The target was the bacterial tRNA threonylcarbamoyladenosine biosynthesis protein TsaE.

Target sequence: MKFITENISQTKKIAKDLAGKFILMAAKERVPRGAVIIALLGELGSGKTTFVQGFAHGFNIKKKIISPTFVLMRKFNLNNLPFKYFYHIDCYRINNPRELLGLGLEEIFKDPQNIILIEWADKIRQILPRGTNQIFLKHIGEKKREIIFKLSKTDLKK

Starting nanobody, numbered sequentially along the chain: QVQLQESGGGLVQAGGSLRLSCAASGRTSSILDMGWFRQAPGKEREFVAAIAWLTGKTYDADSVKGRFAISRDNAKNTVYLQMNSLKPEDTAVYYCAARSFISRNFEPSLYEYWGQGTQVTVSS

Predicted complex (target, then binder):
């Protein structure tokens, strides 16, 4: 599924709508297989942080999400939703994926109460579970972005 | 809200030991990292030790490595700081801190919740 956005507001709306899709899918009494994991892939300036902000708004997180280079993982409590926790992980400065395993990433991935959004996910590709959803962002103009969803067939078959 | 309460401070002779405790209460399910900081008179607050809540992986400042050990009791939502071979330069107010995110940076400004502190005094 492919989108062209003309501004920040359109990118945020597409991200918010995707969060709503995962909320609806989780509400349909499915057998959980672990966390819902979304990998954001794209170059610097491709709109990943804007996408994260729009996605978080889909869970009613109003706090501005900051992606400073020193924050690796942030956890948010969710209320009255099928997911209990939202995690934002930024892999920009990760050189060794085992660093995230030492911080509990494997346990986080196994818990079906979690929904997880990972920036720079190609840095940790070898530890991503089968069924990870992929989102490709490309800068195609000053304000224009191309956004491609490659969602897991396992989540969609249900 | 998360609330942190330290205990176990006091006066000890050089070479002695103390064990500090920090009990977390409130909305503790969001905590990913807990740590200990200290502040001596006229100095800035400095990192002492931290523990990753999910795995129990620990981090120590070089100045206390081999002498201090952070640990946790998940059932009690409590972290401990075992301080051995204490020196007069370890004299400070010790603070417990917690945050809902993971970072390689242990600067005090990155911690969201703080206790009131407990005084540790090491006499020569």
């Amino acid at each position: 599924m492919k989108f062209i956005t003309e501004n920040i507001s359109q990118t945020k709306k597409i991200a918010k709508d995707l969060a709503g899709k995962f909320i609806l899918m989780a509400a349909k009494e499915r057998v959980p297989r672990g966390a819902v994991i979304i990998a954001l892939l794209g170059e610097l300036g491709s709109g990943k942080t804007t996408f994260v902000q729009g996605f978080a708004h889909g869970f009613n997180i109003k706090k501005k999400i900051i992606s400073p280079t020193f924050v690796l993982m942030r956890k948010f409590n969710l209320n009255n939703l099928p997911f209990k926790y939202f995690y934002h992980i930024d892999c920009y400065r990760i050189n060794n994926p085992r660093e995230l395993l030492g911080l509990g990433l494997e346990e986080i991935f196994k818990d079906p109460q979690n929904i997880i959004l990972i920036e720079w996910a190609d840095k940790i590709r070898q530890i991503l579970p089968r069924g990870t959803n992929q989102i490709f962002l490309k800068h195609i103009g000053e304000k224009k972005r191309e956004i491609i969803f490659k969602l897991s067939k396992t989540d969609l078959k249900k | 809200q998360v609330q942190l309460q330290e205990s176990g401070g006091g006066l000890v002779q050089a070479g002695g030991s103390l064990r500090l405790s920090c009990a977390a209460s409130g909305r503790t399910s969001s905590i990913l990292d807990m740590g200990w900081f200290r502040q001596a008179p006229g100095k800035e607050r400095e990192f002492v030790a931290a523990i990753a809540w999910l795995t129990g992986k620990t981090y120590d400042a070089d100045s206390v490595k081999g002498r201090f050990a952070i640990s946790r009791d998940n059932a009690k939502n409590t972290v401990y700081l075992q301080m051995n071979s204490l020196k007069p330069e370890d004299t400070a107010v010790y603070y417990c801190a917690a945050r809902s995110f993971i970072s390689r940076n242990f600067e005090p400004s990155l911690y969201e919740y703080w206790g009131q502190g407990t005084q540790v005094t090491v006499s020569s």

Every structure and binding outcome described here came from computation, not from experiment.

## Design 1: Thr55Tyr

Thr55Tyr, in the nanobody's CDR2, was predicted to be damaging. Threonine had hydrogen-bonded to the backbone of target Gly102 and rested against Gly102 and Leu103. With tyrosine, the complex could not be modelled reliably, possibly because the ring was too large to sit so near the target backbone. The starting nanobody remained the template for further substitutions.

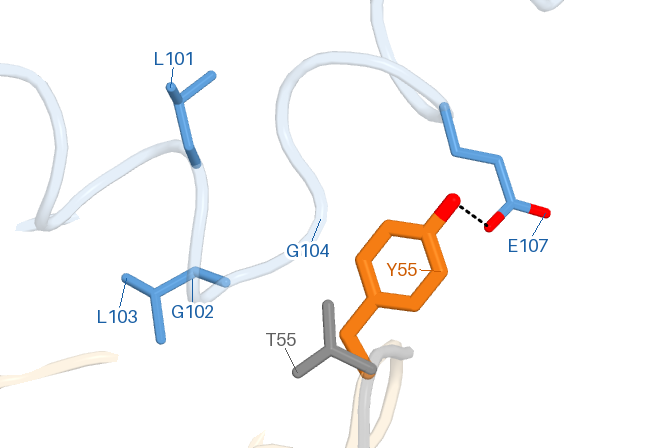
Thr55Tyr, with the old side chain in gray, the new one in orange, and target residues including Gly102, Leu103 and Gly104 in blue. Throughout, dashed lines are the polar contacts of just the one model drawn; the text goes by what most predictions agree on, which may be fewer bonds.

## Design 2: Ser103Phe

In CDR3, Ser103Phe was also predicted to be damaging and was dropped. Serine had formed a hydrogen bond to the backbone of target Phe70. Phenylalanine has no hydroxyl and needs far more room; either difference could have mattered, but no dependable binding geometry emerged to distinguish them.

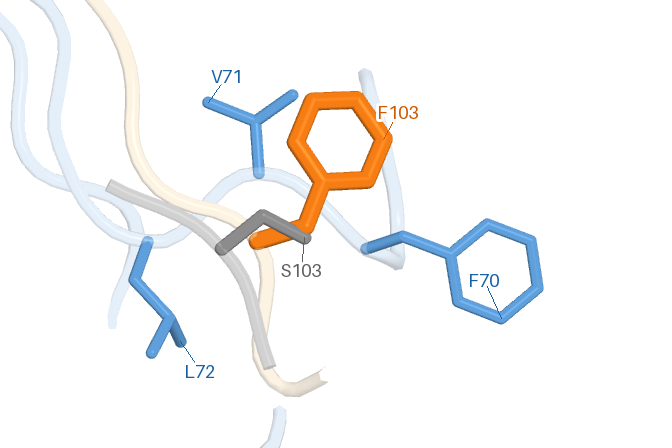
Ser103Phe beside target Phe70, Val71 and Leu72.

## Design 3: Ser29Val

The prediction for Ser29Val in CDR1 was damaging, so the template stood. Ser29 had lain against target Tyr85 while its backbone hydrogen-bonded to target Lys75. The valine design could not be placed with confidence, which suggested that a branched, nonpolar side chain suited this spot less well than a small polar one.

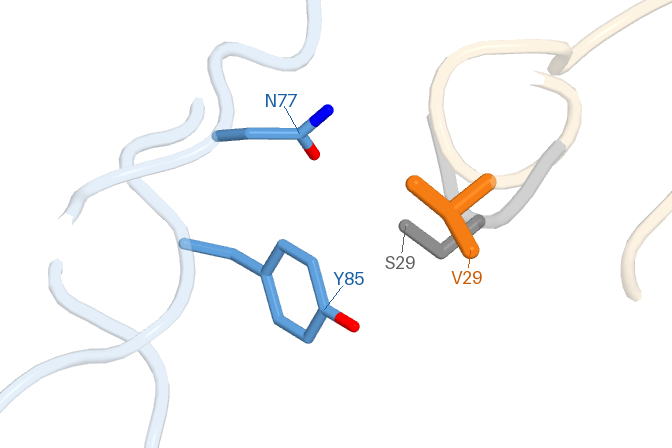
Ser29Val with target Asn77 and Tyr85.

## Design 4: Arg27Asn

Arg27Asn in CDR1 was predicted to be tolerated, with no appreciable change, and was not adopted. Arginine had only grazed target Asn77 and Asn79, whereas the shorter amide formed a hydrogen bond to Asn77. A peripheral bond like this may do little more than replace bonds to water.

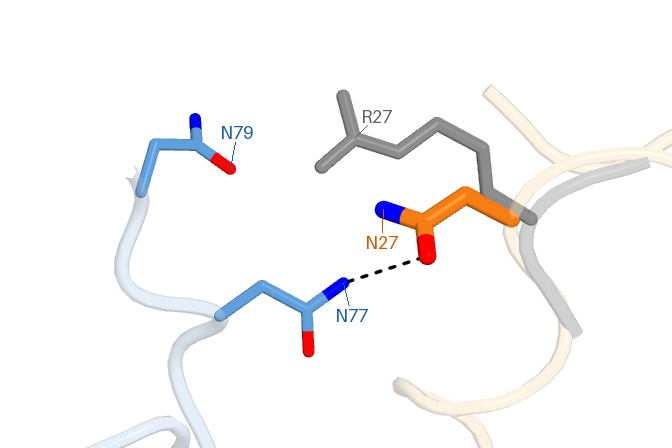
Arg27Asn near target Asn77 and Asn79.

## Design 5: Leu110Arg

The CDR3 substitution Leu110Arg came out neutral in the prediction, and the template kept leucine. Leucine had packed against target Phe70, which arginine scarcely reached. Since weakening this hydrophobic contact carried no evident cost, it probably contributed little.

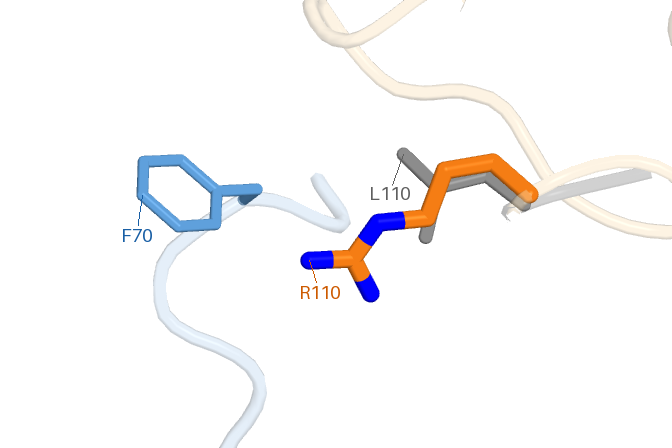
Leu110Arg next to target Phe70.

## Design 6: Lys57Gly and Ser100Val

Together, Lys57Gly in CDR2 and Ser100Val in CDR3 were predicted to be damaging, and neither was kept. Lys57 had brushed target Gly102, and Ser100 had shared a backbone-to-backbone hydrogen bond with target Lys75. The pair gave no trustworthy model of the complex. Glycine might have loosened CDR2, or valine might have disturbed the backbone pairing, but their effects could not be separated.

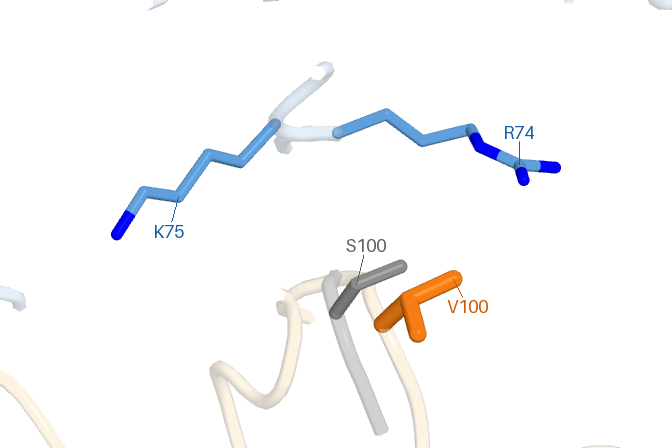
Ser100Val alongside target Arg74 and Lys75.

## Design 7: Ile102Arg

Ile102Arg in CDR3 was predicted to be severely damaging and was discarded. Isoleucine had paired its backbone with those of target strand residues Leu72 and Met73, while packing against target Met73 and Leu103. No convincing bound arrangement was found with arginine. The likely cause was a long, charged side chain in a hydrophobic site, where a poor fit could also undo the backbone pairing.

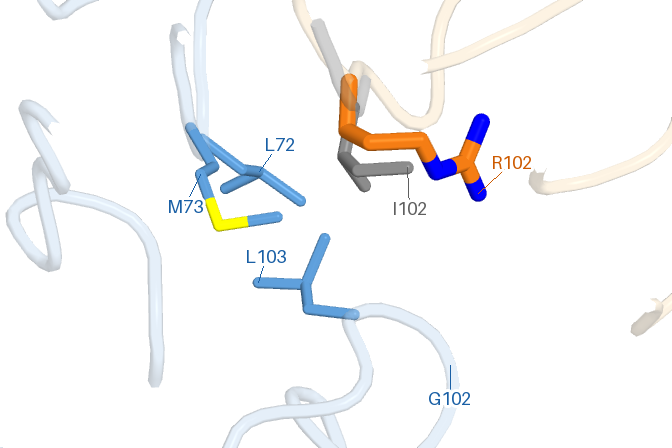
Ile102Arg among target Leu72, Met73, Gly102 and Leu103.

## Design 8: Phe101Met

Phe101Met in CDR3 was predicted to be advantageous, and this design became the template. Methionine lay against target Val71 and Arg74, just as phenylalanine had, while binder Leu32 lost its contact with target Tyr87. The contacts did not explain the gain, although a flexible thioether chain may have fitted this strand surface more comfortably than a rigid ring.

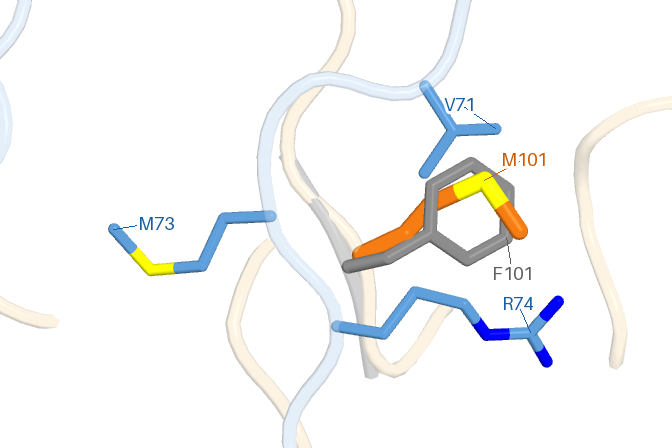
Phe101Met with target Val71, Met73 and Arg74.

## Design 9: Leu32Ile

On the new template, Leu32Ile in CDR1 was predicted to be damaging, so leucine stayed. Leucine had reached both Met73 and Lys75 of the target, but isoleucine retained only Lys75. Elsewhere, binder Asn105 lost its packing against target Phe70. Moving the side-chain branch closer to the backbone apparently cost the reach needed for Met73, despite similar size and hydrophobicity.

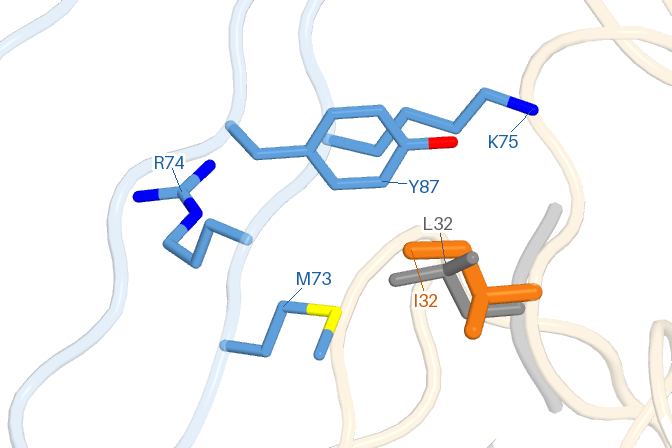
Leu32Ile beside target Met73, Arg74, Lys75 and Tyr87.

## Design 10: Ala52Leu

Ala52Leu in CDR2 was computed to be advantageous and joined Met101 in the template. Alanine had made no consistent contact with the target, whereas leucine just reached target Leu103. The longer side chain may have extended the hydrophobic patch around that helix residue. With so light a contact, better support of the binder's own loop was also plausible.

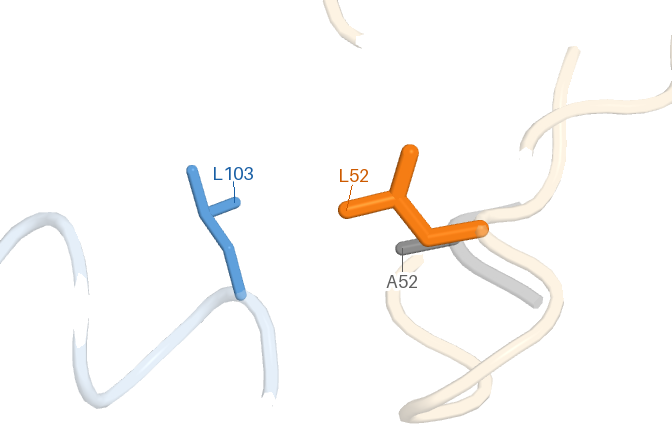
Ala52Leu near target Leu103.

## Design 11: Leu32Gly

The prediction for Leu32Gly in CDR1 was strongly damaging, and the template was unchanged. Glycine removed the side chain that had rested on target Met73 and Lys75, and the binder no longer took up a reliable position. Lost nonpolar packing, perhaps compounded by a more flexible loop, was the probable reason, consistent with the smaller penalty for isoleucine.

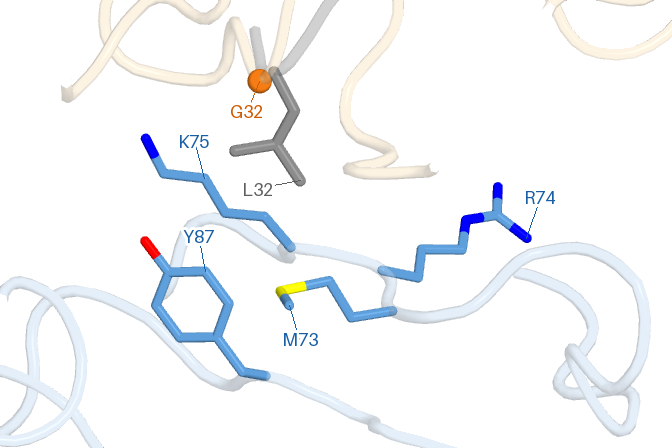
Leu32Gly with target Met73, Arg74, Lys75 and Tyr87.

## Design 12: Ser29Tyr and Leu54Ile

Combining Ser29Tyr in CDR1 with Leu54Ile in CDR2 was predicted to be damaging, and both were set aside. Tyr29 kept the backbone bond to target Lys75 and packed against target Asn77 as well as Tyr85, but lacked the hydrogen bond that serine made to Tyr85 in this template. Ile54 touched target Gly104, Glu107 and Ile108, where leucine had touched Ile108. Broader contact thus did not mean a better design. The lost hydrogen bond may have mattered, but neither substitution was tested alone.

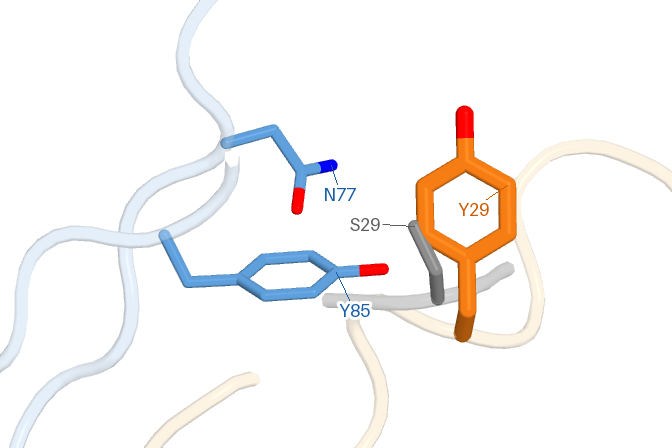
Ser29Tyr next to target Asn77 and Tyr85.

## Design 13: Leu32Ile and Arg104Thr

Leu32Ile in CDR1, paired with Arg104Thr in CDR3, was predicted to be severely damaging and was not carried forward. Ile32 again missed target Met73. Arg104 had formed a salt bridge with target Glu99, whereas the short, uncharged threonine merely grazed target Phe70. Binder Arg27 also lost its packing against target Asn77. The penalty exceeded that of Leu32Ile alone, suggesting that the salt bridge mattered, though the earlier comparison used a different template.

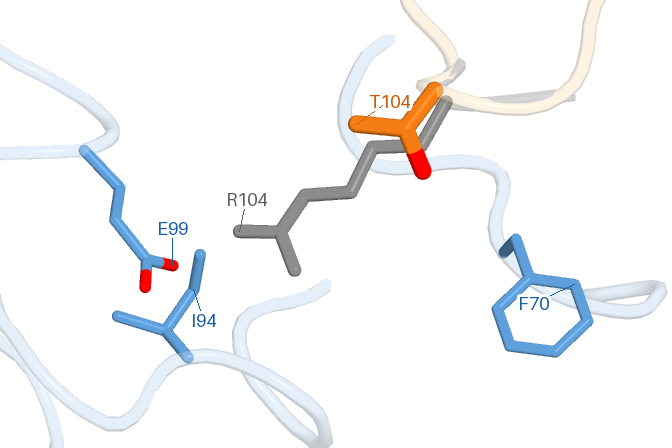
Arg104Thr with target Phe70, Ile94 and Glu99.

## Design 14: Ser30Gly and Asn105Asp

Ser30Gly in CDR1 and Asn105Asp in CDR3 were jointly predicted to be tolerated, with no gain to change the template. Glycine, like serine, only skimmed target Lys75 and Asn77, and the similarly shaped aspartate preserved asparagine's contact with target Phe70. Binder Arg27 again lost its packing against target Asn77, which suggested that this contact was dispensable.

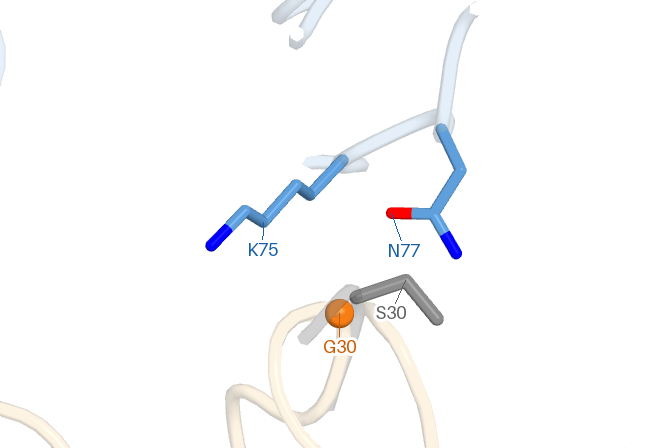
Ser30Gly near target Lys75 and Asn77.

## Design 15: Leu110Tyr

Predicted binding was essentially unchanged by Leu110Tyr in CDR3, a tolerated substitution that was not retained. Tyrosine leaned on target Val71, where leucine had leaned on Phe70. Taken with the arginine result, this exchange of nonpolar contacts pointed to a permissive position.

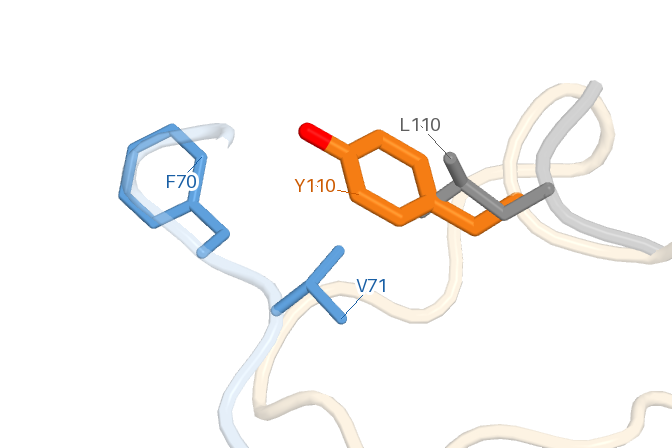
Leu110Tyr beside target Phe70 and Val71.

## Design 16: Ser30Ile and Ser100Pro

Ser30Ile in CDR1 together with Ser100Pro in CDR3 was predicted to be advantageous, and both entered the template. Ile30 packed against target Asn77, which serine had hardly touched. Pro100 preserved the backbone hydrogen bond with target Lys75, as proline can still accept one through its carbonyl. Added packing, a stiffer CDR3 or both could have produced the gain, so neither substitution could be credited individually.

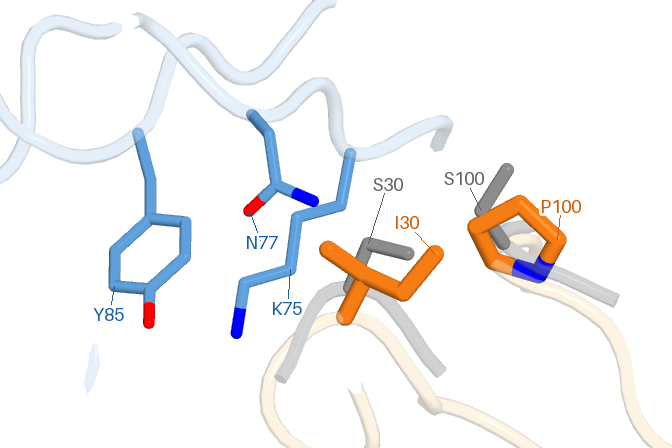
Ser100Pro and Ser30Ile with target Lys75, Asn77 and Tyr85.

## Design 17: Thr55Val

Thr55Val in CDR2 was predicted to be tolerated, about level with the template, which kept threonine. Valine gave up the hydrogen bond to the backbone of target Gly102 but packed against both Gly102 and Leu103. Because valine resembles threonine in shape and tyrosine had fared poorly, compact size appeared to matter more here than the hydroxyl.

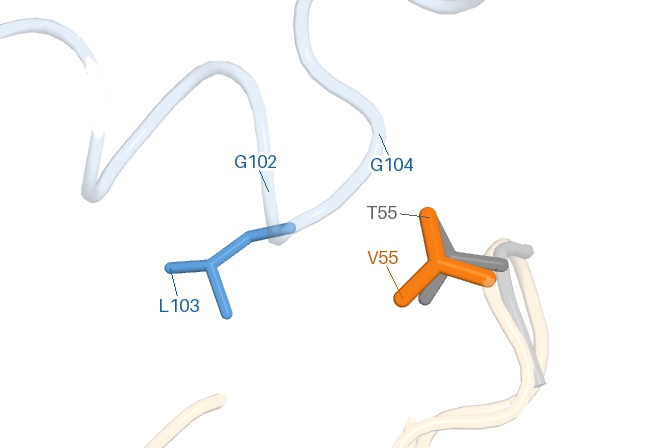
Thr55Val alongside target Gly102, Leu103 and Gly104.

## The final design

Design 16 was the best overall, carrying Ser30Ile, Ala52Leu, Ser100Pro and Phe101Met. Its predicted binding was far better than that of the starting nanobody, and its interface was modelled with moderate confidence.

Final sequence: QVQLQESGGGLVQAGGSLRLSCAASGRTSIILDMGWFRQAPGKEREFVAAILWLTGKTYDADSVKGRFAISRDNAKNTVYLQMNSLKPEDTAVYYCAARPMISRNFEPSLYEYWGQGTQVTVSS

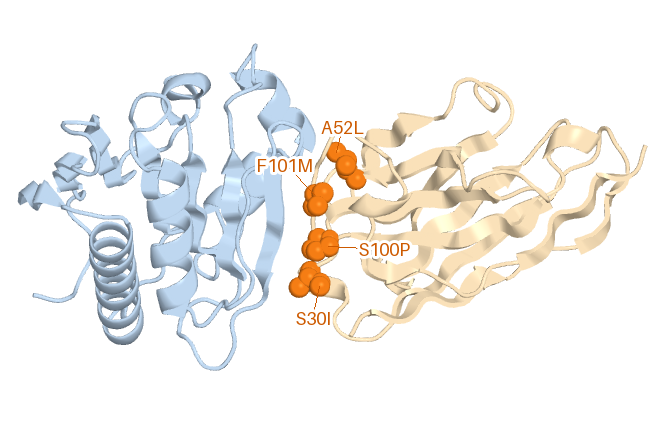
The whole final complex, with the target in pale blue, the binder in pale orange and the side chains that differ from the start as orange spheres.

## What the predictions favored against TsaE

The predictions favored a CDR3 that paired its backbone with the target strand from Leu72 to Lys75, through binder positions 100 and 102. Hydrophobic Ile102 bridged target Met73 and Leu103, and methionine was preferred to phenylalanine at binder position 101, over target Val71 and Arg74. Small, polar Ser103 bonded to the backbone of target Phe70, and positively charged Arg104 met target Glu99.

In CDR1, the preferred residues were Leu32, which reached target Met73, Lys75 and Tyr87 in the final model, and a small Ser29 beside target Tyr85. Binder Ile30 and Pro100 were favored as a pair. CDR2 covered the target surface from Gly102 to Ile108 with aliphatic Leu52 and Leu54 and a compact threonine or valine at position 55. The changes tried at binder positions 27, 105 and 110 made little difference.

The predictions argued most strongly against arginine at binder position 102, glycine at 32, and Leu32Ile combined with loss of the Arg104 salt bridge. They also disfavored aromatic bulk at 55 or 103, valine at 29, and even the conservative change to isoleucine alone at 32.